# Computed single-site changes in a three-helix interface on a Lar family protein

One arginine stands out in this site on the target, a Lar family restriction alleviation protein from *Collinsella*: it is the only basic side chain on a surface crowded with aspartates. The binder is a 90-residue helical minibinder.

Target sequence: MDILPCPFCGNSDIEPSRYDVDMYDGTDGVTVYDVRMIMNCGDCNMHMIGPDGIADSIDDAEDTARILLIRQWNARWTPSDRGADELV

Starting binder sequence: QLSEKEARRIMKNAMYLLLKVARKNGLSEDSLEKLQEFAKEFEKVLPGTSREELDEFLQFVREKAEENEEDFEEAYESIMEWFRERFRGR

Backbone model:
Amino acid sequence: MDILPCPFCGNSDIEPSRYDVDMYDGTDGVTVYDVRMIMNCGDCNMHMIGPDGIADSIDDAEDTARILLIRQWNARWTPSDRGADELV
Amino acid sequence: QLSEKEARRIMKNAMYLLLKVARKNGLSEDSLEKLQEFAKEFEKVLPGTSREELDEFLQFVREKAEENEEDFEEAYESIMEWFRERFRGR
């Protein structure tokens, strides 16, 4: 999945990083991991925290959260989208 | 009495169960889009929803996720049909 440049300054040197991790016992008796990822633009100090990725392994939770963040980040790259509400 | 933390934990357990089915079925763009829509709809009804209503919902989600482990669309559509009818007008 491609990561589009920052919609405010055009910086393309950006990558998701882990924002937080929570864990708890799920309804099926396994440990559940709840991961959020964050996108930061170092040039204009914009940041975006993506939706939770939730799975029974930290790798799956992070992979899901990464995909969701990139989808949310790329959706903000609509040049003609004046006044649009934030997605998610 | 239902706290915001407890309500959110119930929501996260429901999302966990649906994401488990979605991952088993390939974690498609369509499934992710549906899960994000569900999360938005759930946030709208969370205020004013009782613990009993949320427990009933989570039990239904668990049943449909177990019944449809290999068919995300069927699990999702069954759950959303129940959800929309149960929380109509909220």

That arginine is R71, on a target helix. Around it lie the target's acidic residues D28, D34, D52, D56, D60 and D63, and a nonpolar patch formed by I54, L68 and their neighbors. In the starting model, the binder's helix 1 crossed the patch with Y16 and L19, while its K12 and K20 paired with D34 and D28. R23 hydrogen-bonded to the backbone of I54. From helix 2, E29, L32 and Q36 met R71, and L58 on helix 3 rested on T27.

Structures and outcomes alike were computed, not measured, so every binding effect below is a prediction. Each step mutated the working design, meaning the best one so far.

## 1. L19K/Q36A

Step 1 combined L19K on helix 1 with Q36A on helix 2. The variant ranked far lower than the starting design, which stayed in place. L19 had packed against the target's I54, and Q36 had hydrogen-bonded to R71. The model settled on no reliable placement for the variant, so its new contacts cannot be read. Lysine's charge probably suits a nonpolar neighbor such as I54 poorly, but the loss of Q36 may also have counted.

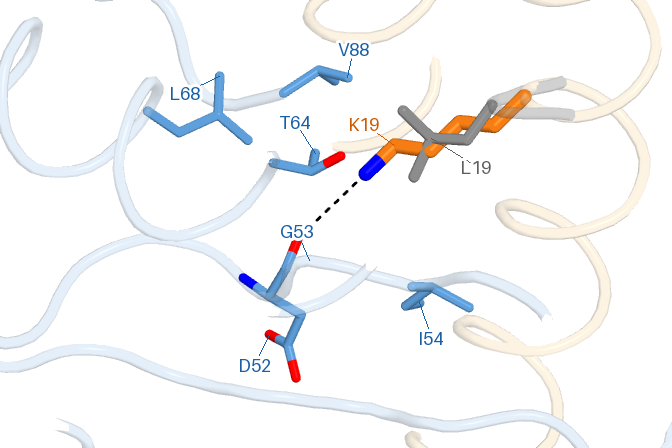
L19K, with the old side chain in gray, the new one in orange and target residues D52, G53, I54, T64, L68 and V88 in blue. Dashes in these pictures mark polar contacts in a single prediction; the text goes by what most predictions agree on, which may be fewer bonds.

## 2. L19Y/L58N

L19Y, on helix 1, was paired with L58N, on helix 3. A large loss of affinity was predicted, and the working design did not change. Y19 still packed on the target's I54, reached T64 and hydrogen-bonded to the backbone of D52. N58, however, made only slight contact with T27, where L58 had packed, and L32 no longer packed on R71. Replacing a nonpolar side chain with polar asparagine may have weakened the T27 contact. The share owed to each mutation is unknown.

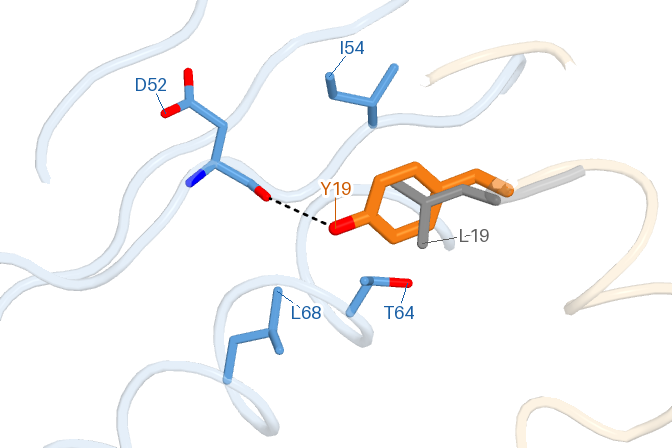
L19Y, with target residues D52, I54, T64 and L68.

## 3. L17F/R86K

This step joined L17F on helix 1 to R86K on helix 4. The pair ranked higher, and both mutations were carried forward. The contacts do not clearly explain the gain. F17 touched the target's T27 and D28 only lightly, and residue 86 had no steady target contact before or after. Nearby, Y16 exchanged its hydrogen bond to D28 for one to D56, and K20 lost its salt bridge with D28.

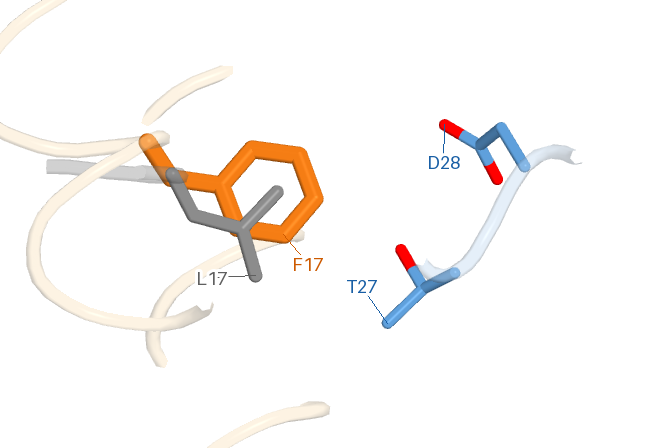
L17F, with target residues T27 and D28.

## 4. L32D/A39F

Both mutations here, L32D and A39F, fell on helix 2. The result ranked far lower, so neither was kept. In the working design L32 packed on the target's R71, and A39 made marginal contact with L87. No dependable pose emerged for the variant. An aspartate might have been expected to attract R71, yet any such attraction evidently did not rescue the pair. The loss of L32's nonpolar surface is a possible reason, though A39F was not tested apart from it.

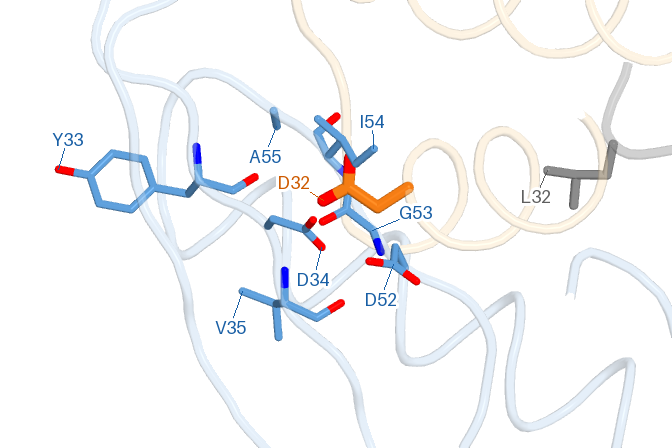
L32D, laid onto the earlier design's pose, with target residues Y33, D34, V35, D52, G53, I54 and A55.

## 5. R23W/R62W

Two arginines became tryptophans: R23W on helix 1 and R62W on helix 3. Together they were expected to reduce affinity greatly, and the working design stood. R23 had hydrogen-bonded to the backbone of the target's I54 and packed on A55, while R62 had formed a salt bridge with D28. The variant's own placement was unreliable. Tryptophan carries no positive charge, so it could not replace the R62 salt bridge, a likely part of the loss.

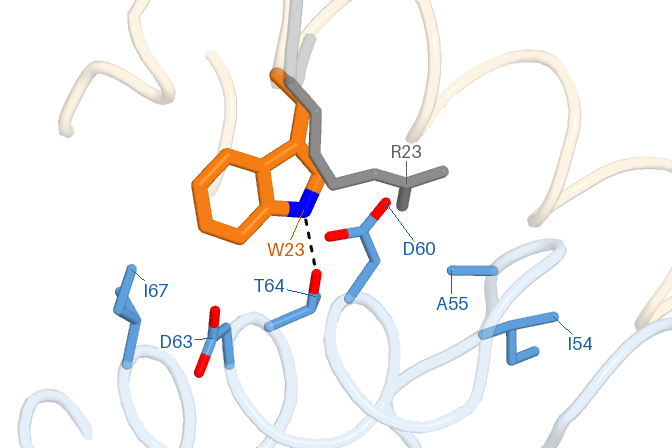
R23W, with target residues I54, A55, D60, D63, T64 and I67.

## 6. L58F/E66K

On helix 3, L58F was combined with E66K. The variant ranked about level with the working design, which was retained. F58 packed on the target's T27 much as L58 had. E66 had sat near D28, a like charge, and K66 turned that into a salt bridge. Even so, no net gain was predicted. The contacts do not show why the new salt bridge failed to help.

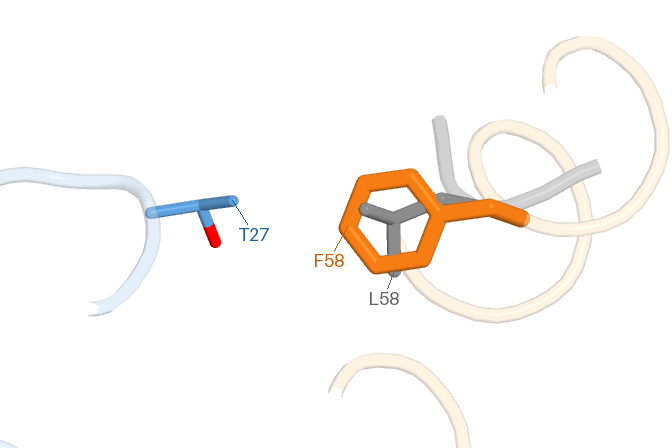
L58F, with target residue T27.

## 7. R9W/K12E

R9W and K12E both altered basic residues on helix 1. The predicted loss was large, and the working design kept its arginine and lysine. R9 had packed on the target's Y24 and paired with D22, and K12 had packed on I54 and formed salt bridges with D34 and D52. The variant had no trustworthy pose. Glutamate at position 12 would probably be repelled by those aspartates, but R9W may have done harm as well.

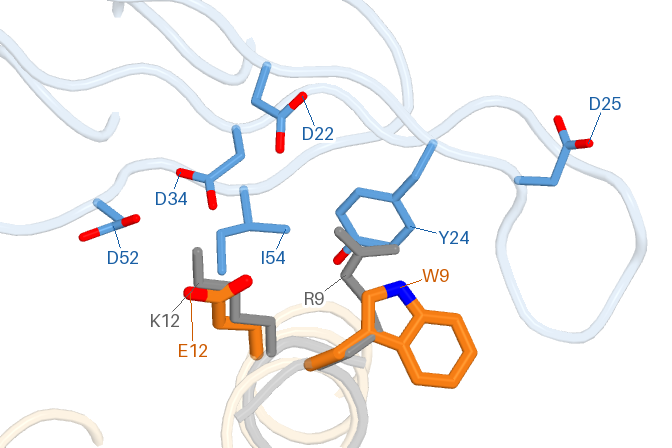
R9W and K12E, laid onto the earlier design's pose, with target residues D22, Y24, D25, D34, D52 and I54.

## 8. R9F/L58Y

Here R9F on helix 1 accompanied L58Y on helix 3. The variant ranked far lower, and the working design was unchanged. R9 had held D22 by charge and packed on Y24, both on the target, and L58 had packed on T27. The variant's placement was again too uncertain to read. Phenylalanine could still stack on an aromatic ring but could not pair with D22, which may explain some of the loss. Tyrosine at 58 cannot be cleared of blame.

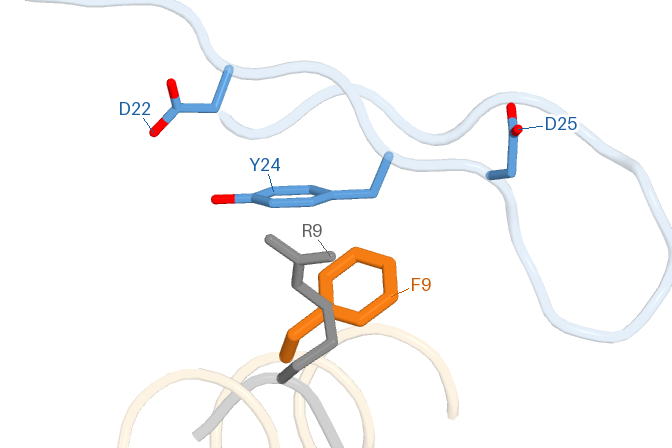
R9F, with target residues D22, Y24 and D25.

## 9. F17M/L19I

F17M and L19I changed two nonpolar residues on helix 1. Affinity was expected to fall sharply, so F17 and L19 remained. F17 had made slight contact with the target's T27 and D28, and L19 had packed on I54. No firm pose was found for the variant. Both replacements were still nonpolar, so polarity does not account for the result, and the contacts offer no clear reason.

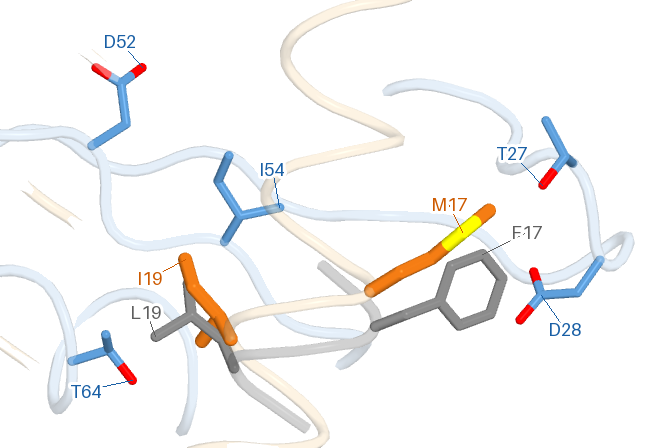
L19I and F17M, with target residues T27, D28, D52, I54 and T64.

## 10. E33D/E67K

E33D, on helix 2, came with E67K, on helix 3. The pair ranked higher and became part of the working design. E33 had only grazed the target's R71, whereas D33 formed a salt bridge with it. That new pairing of opposite charges is the likeliest source of the predicted gain. Residue 67 had no steady target contact in either form, though its contribution was not tested separately.

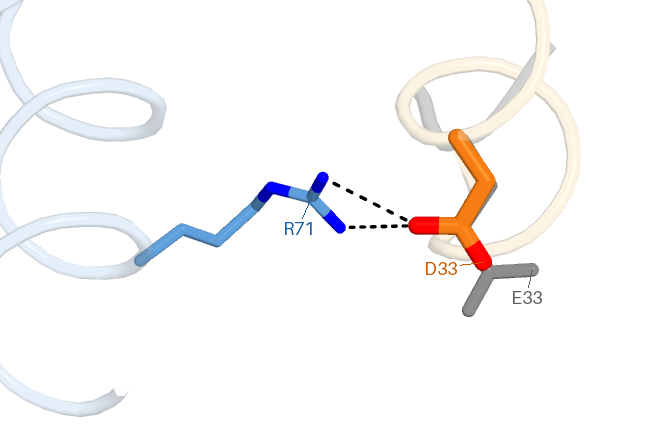
E33D, with target residue R71.

## 11. R23N/E29Q

This variant carried R23N on helix 1 and E29Q on helix 2. It ranked far lower and was set aside. R23 had hydrogen-bonded to the backbone of the target's I54 and packed on A55. E29 had packed on R71 and formed a salt bridge with it. The model could not place the variant with confidence. Both replacements are uncharged, and glutamine cannot form a salt bridge with R71, so lost charge is a plausible cause. The two effects remain unseparated.

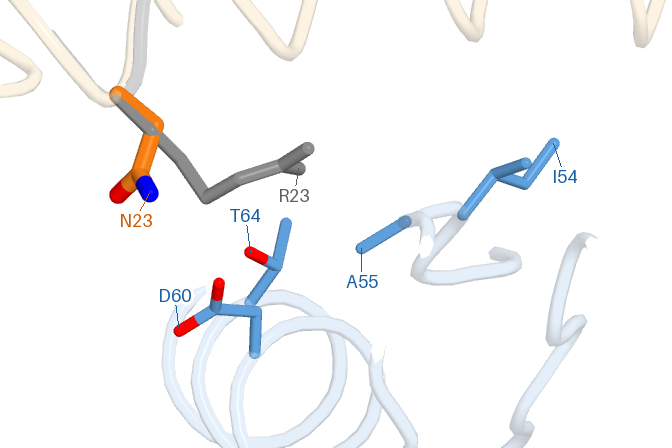
R23N, laid onto the earlier design's pose, with target residues I54, A55, D60 and T64.

## 12. L19F/E29D

L19F on helix 1 was joined by E29D on helix 2. A gain in affinity was predicted, and both mutations entered the working design. L19 had packed on the target's I54 alone, but F19 spread over I54, T64 and L68. D29 kept the salt bridge with R71 and added a hydrogen bond to it from its own backbone. The broader nonpolar contact of F19 probably helped, although E29D may deserve part of the credit. Elsewhere, R23 now packed on D60 and Q36 on L68.

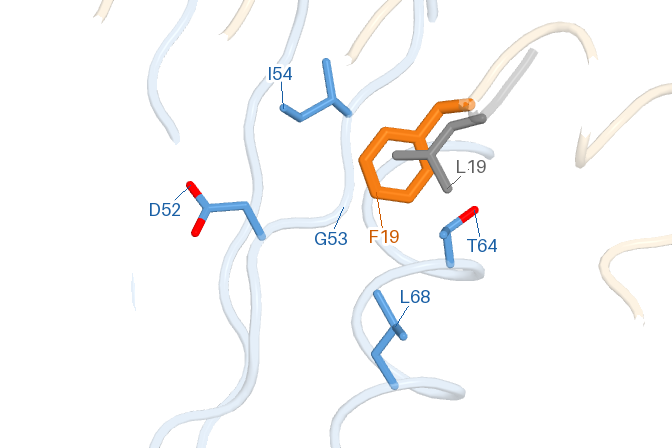
L19F, with target residues D52, G53, I54, T64 and L68.

## 13. R9H/R23F

Two helix 1 arginines were replaced, by R9H and R23F. The variant ranked far lower, leaving the working design as it was. H9 still packed on the target's Y24. F23 kept its contact with D60 but lost the packing on A55 and the hydrogen bond to the backbone of I54, a bond that phenylalanine's side chain cannot make. That loss is a reasonable explanation, with R9H a possible contributor. New contacts from K12 to Y24 and from L27 to T64 did not compensate.

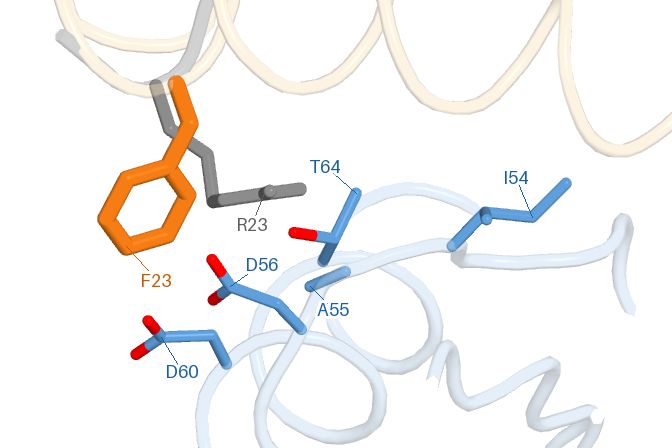
R23F, with target residues I54, A55, D56, D60 and T64.

## 14. E6Q/K64Q

E6Q on helix 1 and K64Q on helix 3 each removed a charge. The predicted change was negligible, and the mutations were not adopted. Neither residue had a steady contact with the target before or after, which fits the flat result.

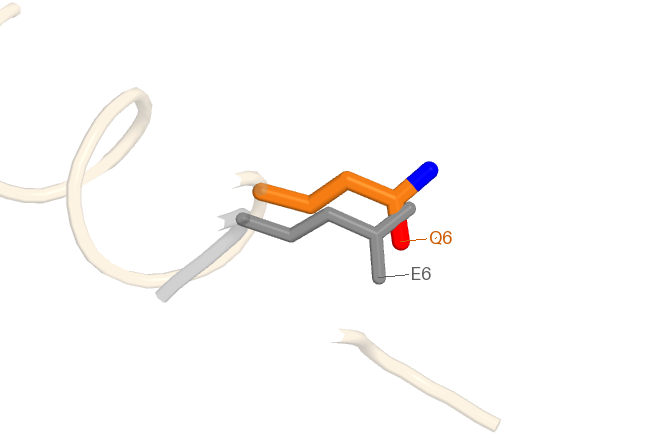
E6Q, with no target residue close enough to be drawn.

## 15. F19V/D29Q

At two positions changed earlier, the step introduced F19V and D29Q. The variant ranked lower, so F19 and D29 stayed. V19 only skimmed the target's I54 and T64 and lost L68 altogether. Q29 kept the backbone hydrogen bond to R71 but exchanged the salt bridge for a second hydrogen bond. Valine's smaller side chain probably left the nonpolar patch less well covered, and the lost charge pairing may have added to the fall.

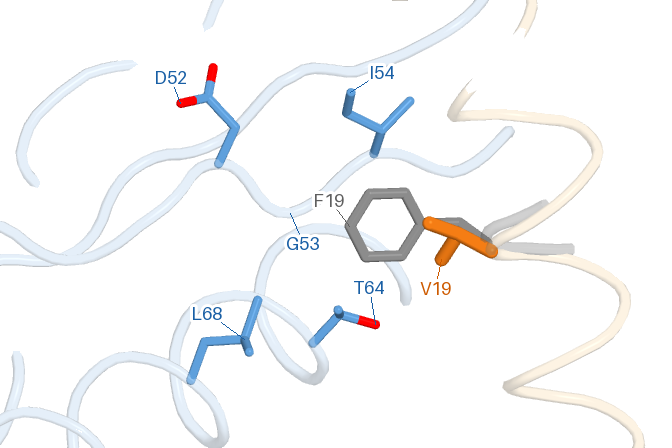
F19V, with target residues D52, G53, I54, T64 and L68.

## 16. D33F/K34S

D33F and K34S were neighbors on helix 2. Together they were expected to reduce affinity by a large margin, and D33 and K34 were retained. D33 had formed a salt bridge with the target's R71, while F33 made no steady contact. Residue 34 had none in either form. Losing the acid opposite R71 is the probable reason. D29's backbone hydrogen bond to R71 and R23's packing on D60 also disappeared.

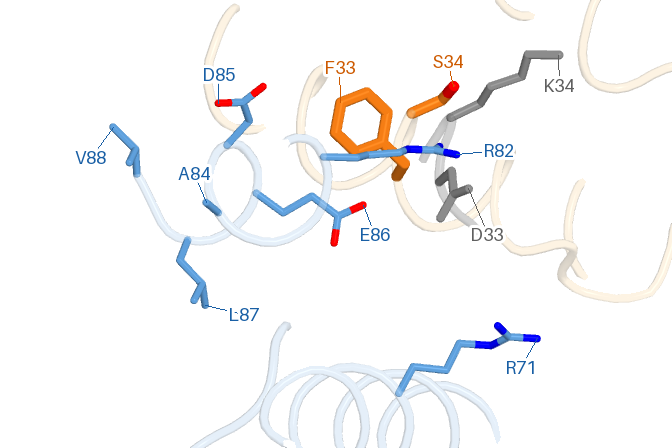
D33F and K34S, with target residues R71, R82, A84, D85, E86, L87 and V88.

## 17. K12R/Q36E

K12R on helix 1 kept a positive charge, and Q36E on helix 2 added a negative one. The variant ranked lower, and the working design was not altered. R12 paired with the target's D22 and D34 and packed on Y24, but it gave up K12's contacts with I54 and D52. E36 traded Q36's packing on L68 for a salt bridge with R71. Since D29 and D33 already paired with R71, another acid may have added little. Which mutation cost more is unclear.

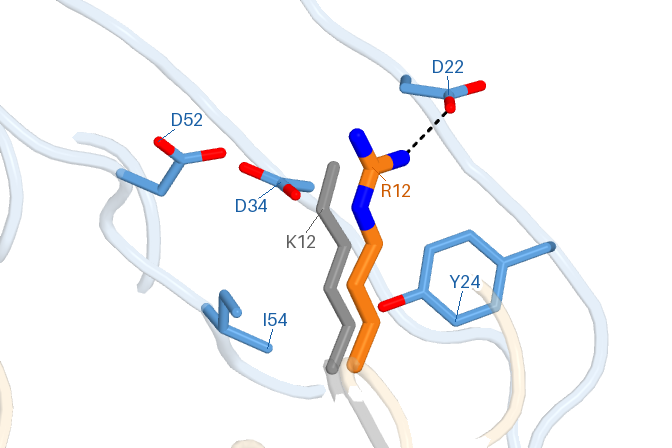
K12R, with target residues D22, Y24, D34, D52 and I54.

## 18. E4R/E70D

E4R lay on helix 1 and E70D in a loop. The variant was predicted to bind about as well as the working design, which was kept. Neither position had a steady target contact in either form. R9 regained a salt bridge with the target's D22, but this brought no visible advantage.

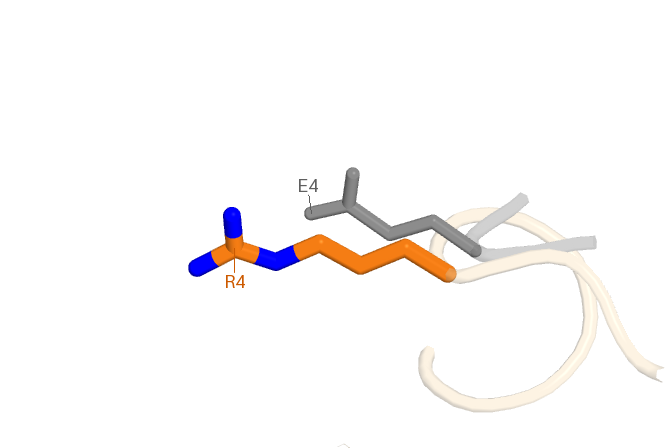
E4R, with no target residue close enough to be drawn.

## 19. D30P/L58E

D30P on helix 2 was tried with L58E on helix 3. The pair ranked lower and was not carried forward. Residue 30 had no steady target contact before or after. At position 58, packing on the target's T27 gave way to a hydrogen bond from E58. Exchanging nonpolar contact for a charged side chain may have been unfavorable, but proline also restricts the backbone, so the cause is not settled.

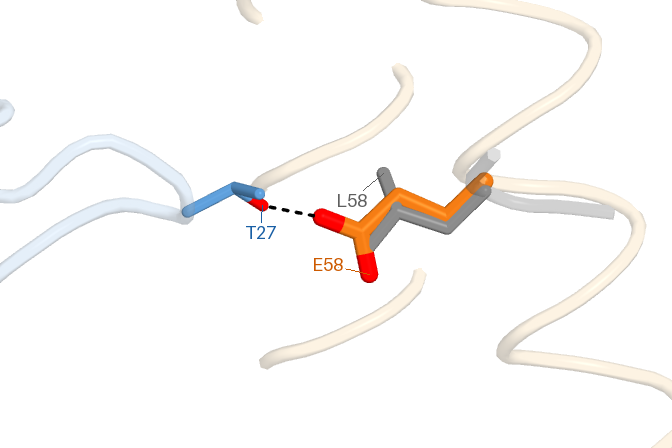
L58E, with target residue T27.

## The final design

The best design overall was the one formed at step 12, carrying L17F, L19F, E29D, E33D, E67K and R86K. It ranked far higher than the starting design.

Final binder sequence: QLSEKEARRIMKNAMYFLFKVARKNGLSDDSLDKLQEFAKEFEKVLPGTSREELDEFLQFVREKAEKNEEDFEEAYESIMEWFREKFRGR

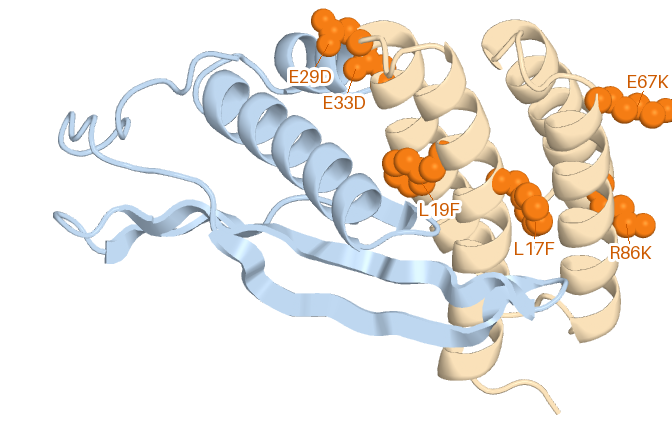
The whole final complex, with the target in pale blue, the binder in pale orange and the side chains that differ from the start as orange spheres.

## What this target wants from a binder

The predictions favor a binder that answers R71 with acids, the aspartates with bases, and the patch around I54 with nonpolar bulk. Every step changed two residues, so most of these lessons keep some doubt.

Facing R71, aspartate is favored at binder positions 29 and 33. Both entered in steps that ranked higher, and glutamine at 29 or phenylalanine at 33 appeared only in steps that ranked lower. L32 should probably stay nonpolar, since the one pair containing L32D fell far. Q36 is best kept: alanine and glutamate there both came with losses.

Across the nonpolar patch, position 19 favors phenylalanine, which covered I54, T64 and L68. Lysine, tyrosine, isoleucine and valine all belonged to losing pairs, so neither nonpolar character nor an aromatic ring appears sufficient alone. Y16, never mutated, also packs here and merits keeping.

Toward the aspartates, the predictions favor lysine at 12 and arginine at 9, 23 and 62. No replacement at these positions ranked higher, including arginine at 12. R23 has an added role through its hydrogen bond to the backbone of I54. Acids facing D34 and D52 are best avoided.

At position 58, leucine or phenylalanine suits T27, while asparagine, tyrosine and glutamate came only with losses. F17 is favored, though its contacts do not say why. Positions 4, 6, 64 and 70, away from the target, seem to offer little: changes there left the predicted ranking about level.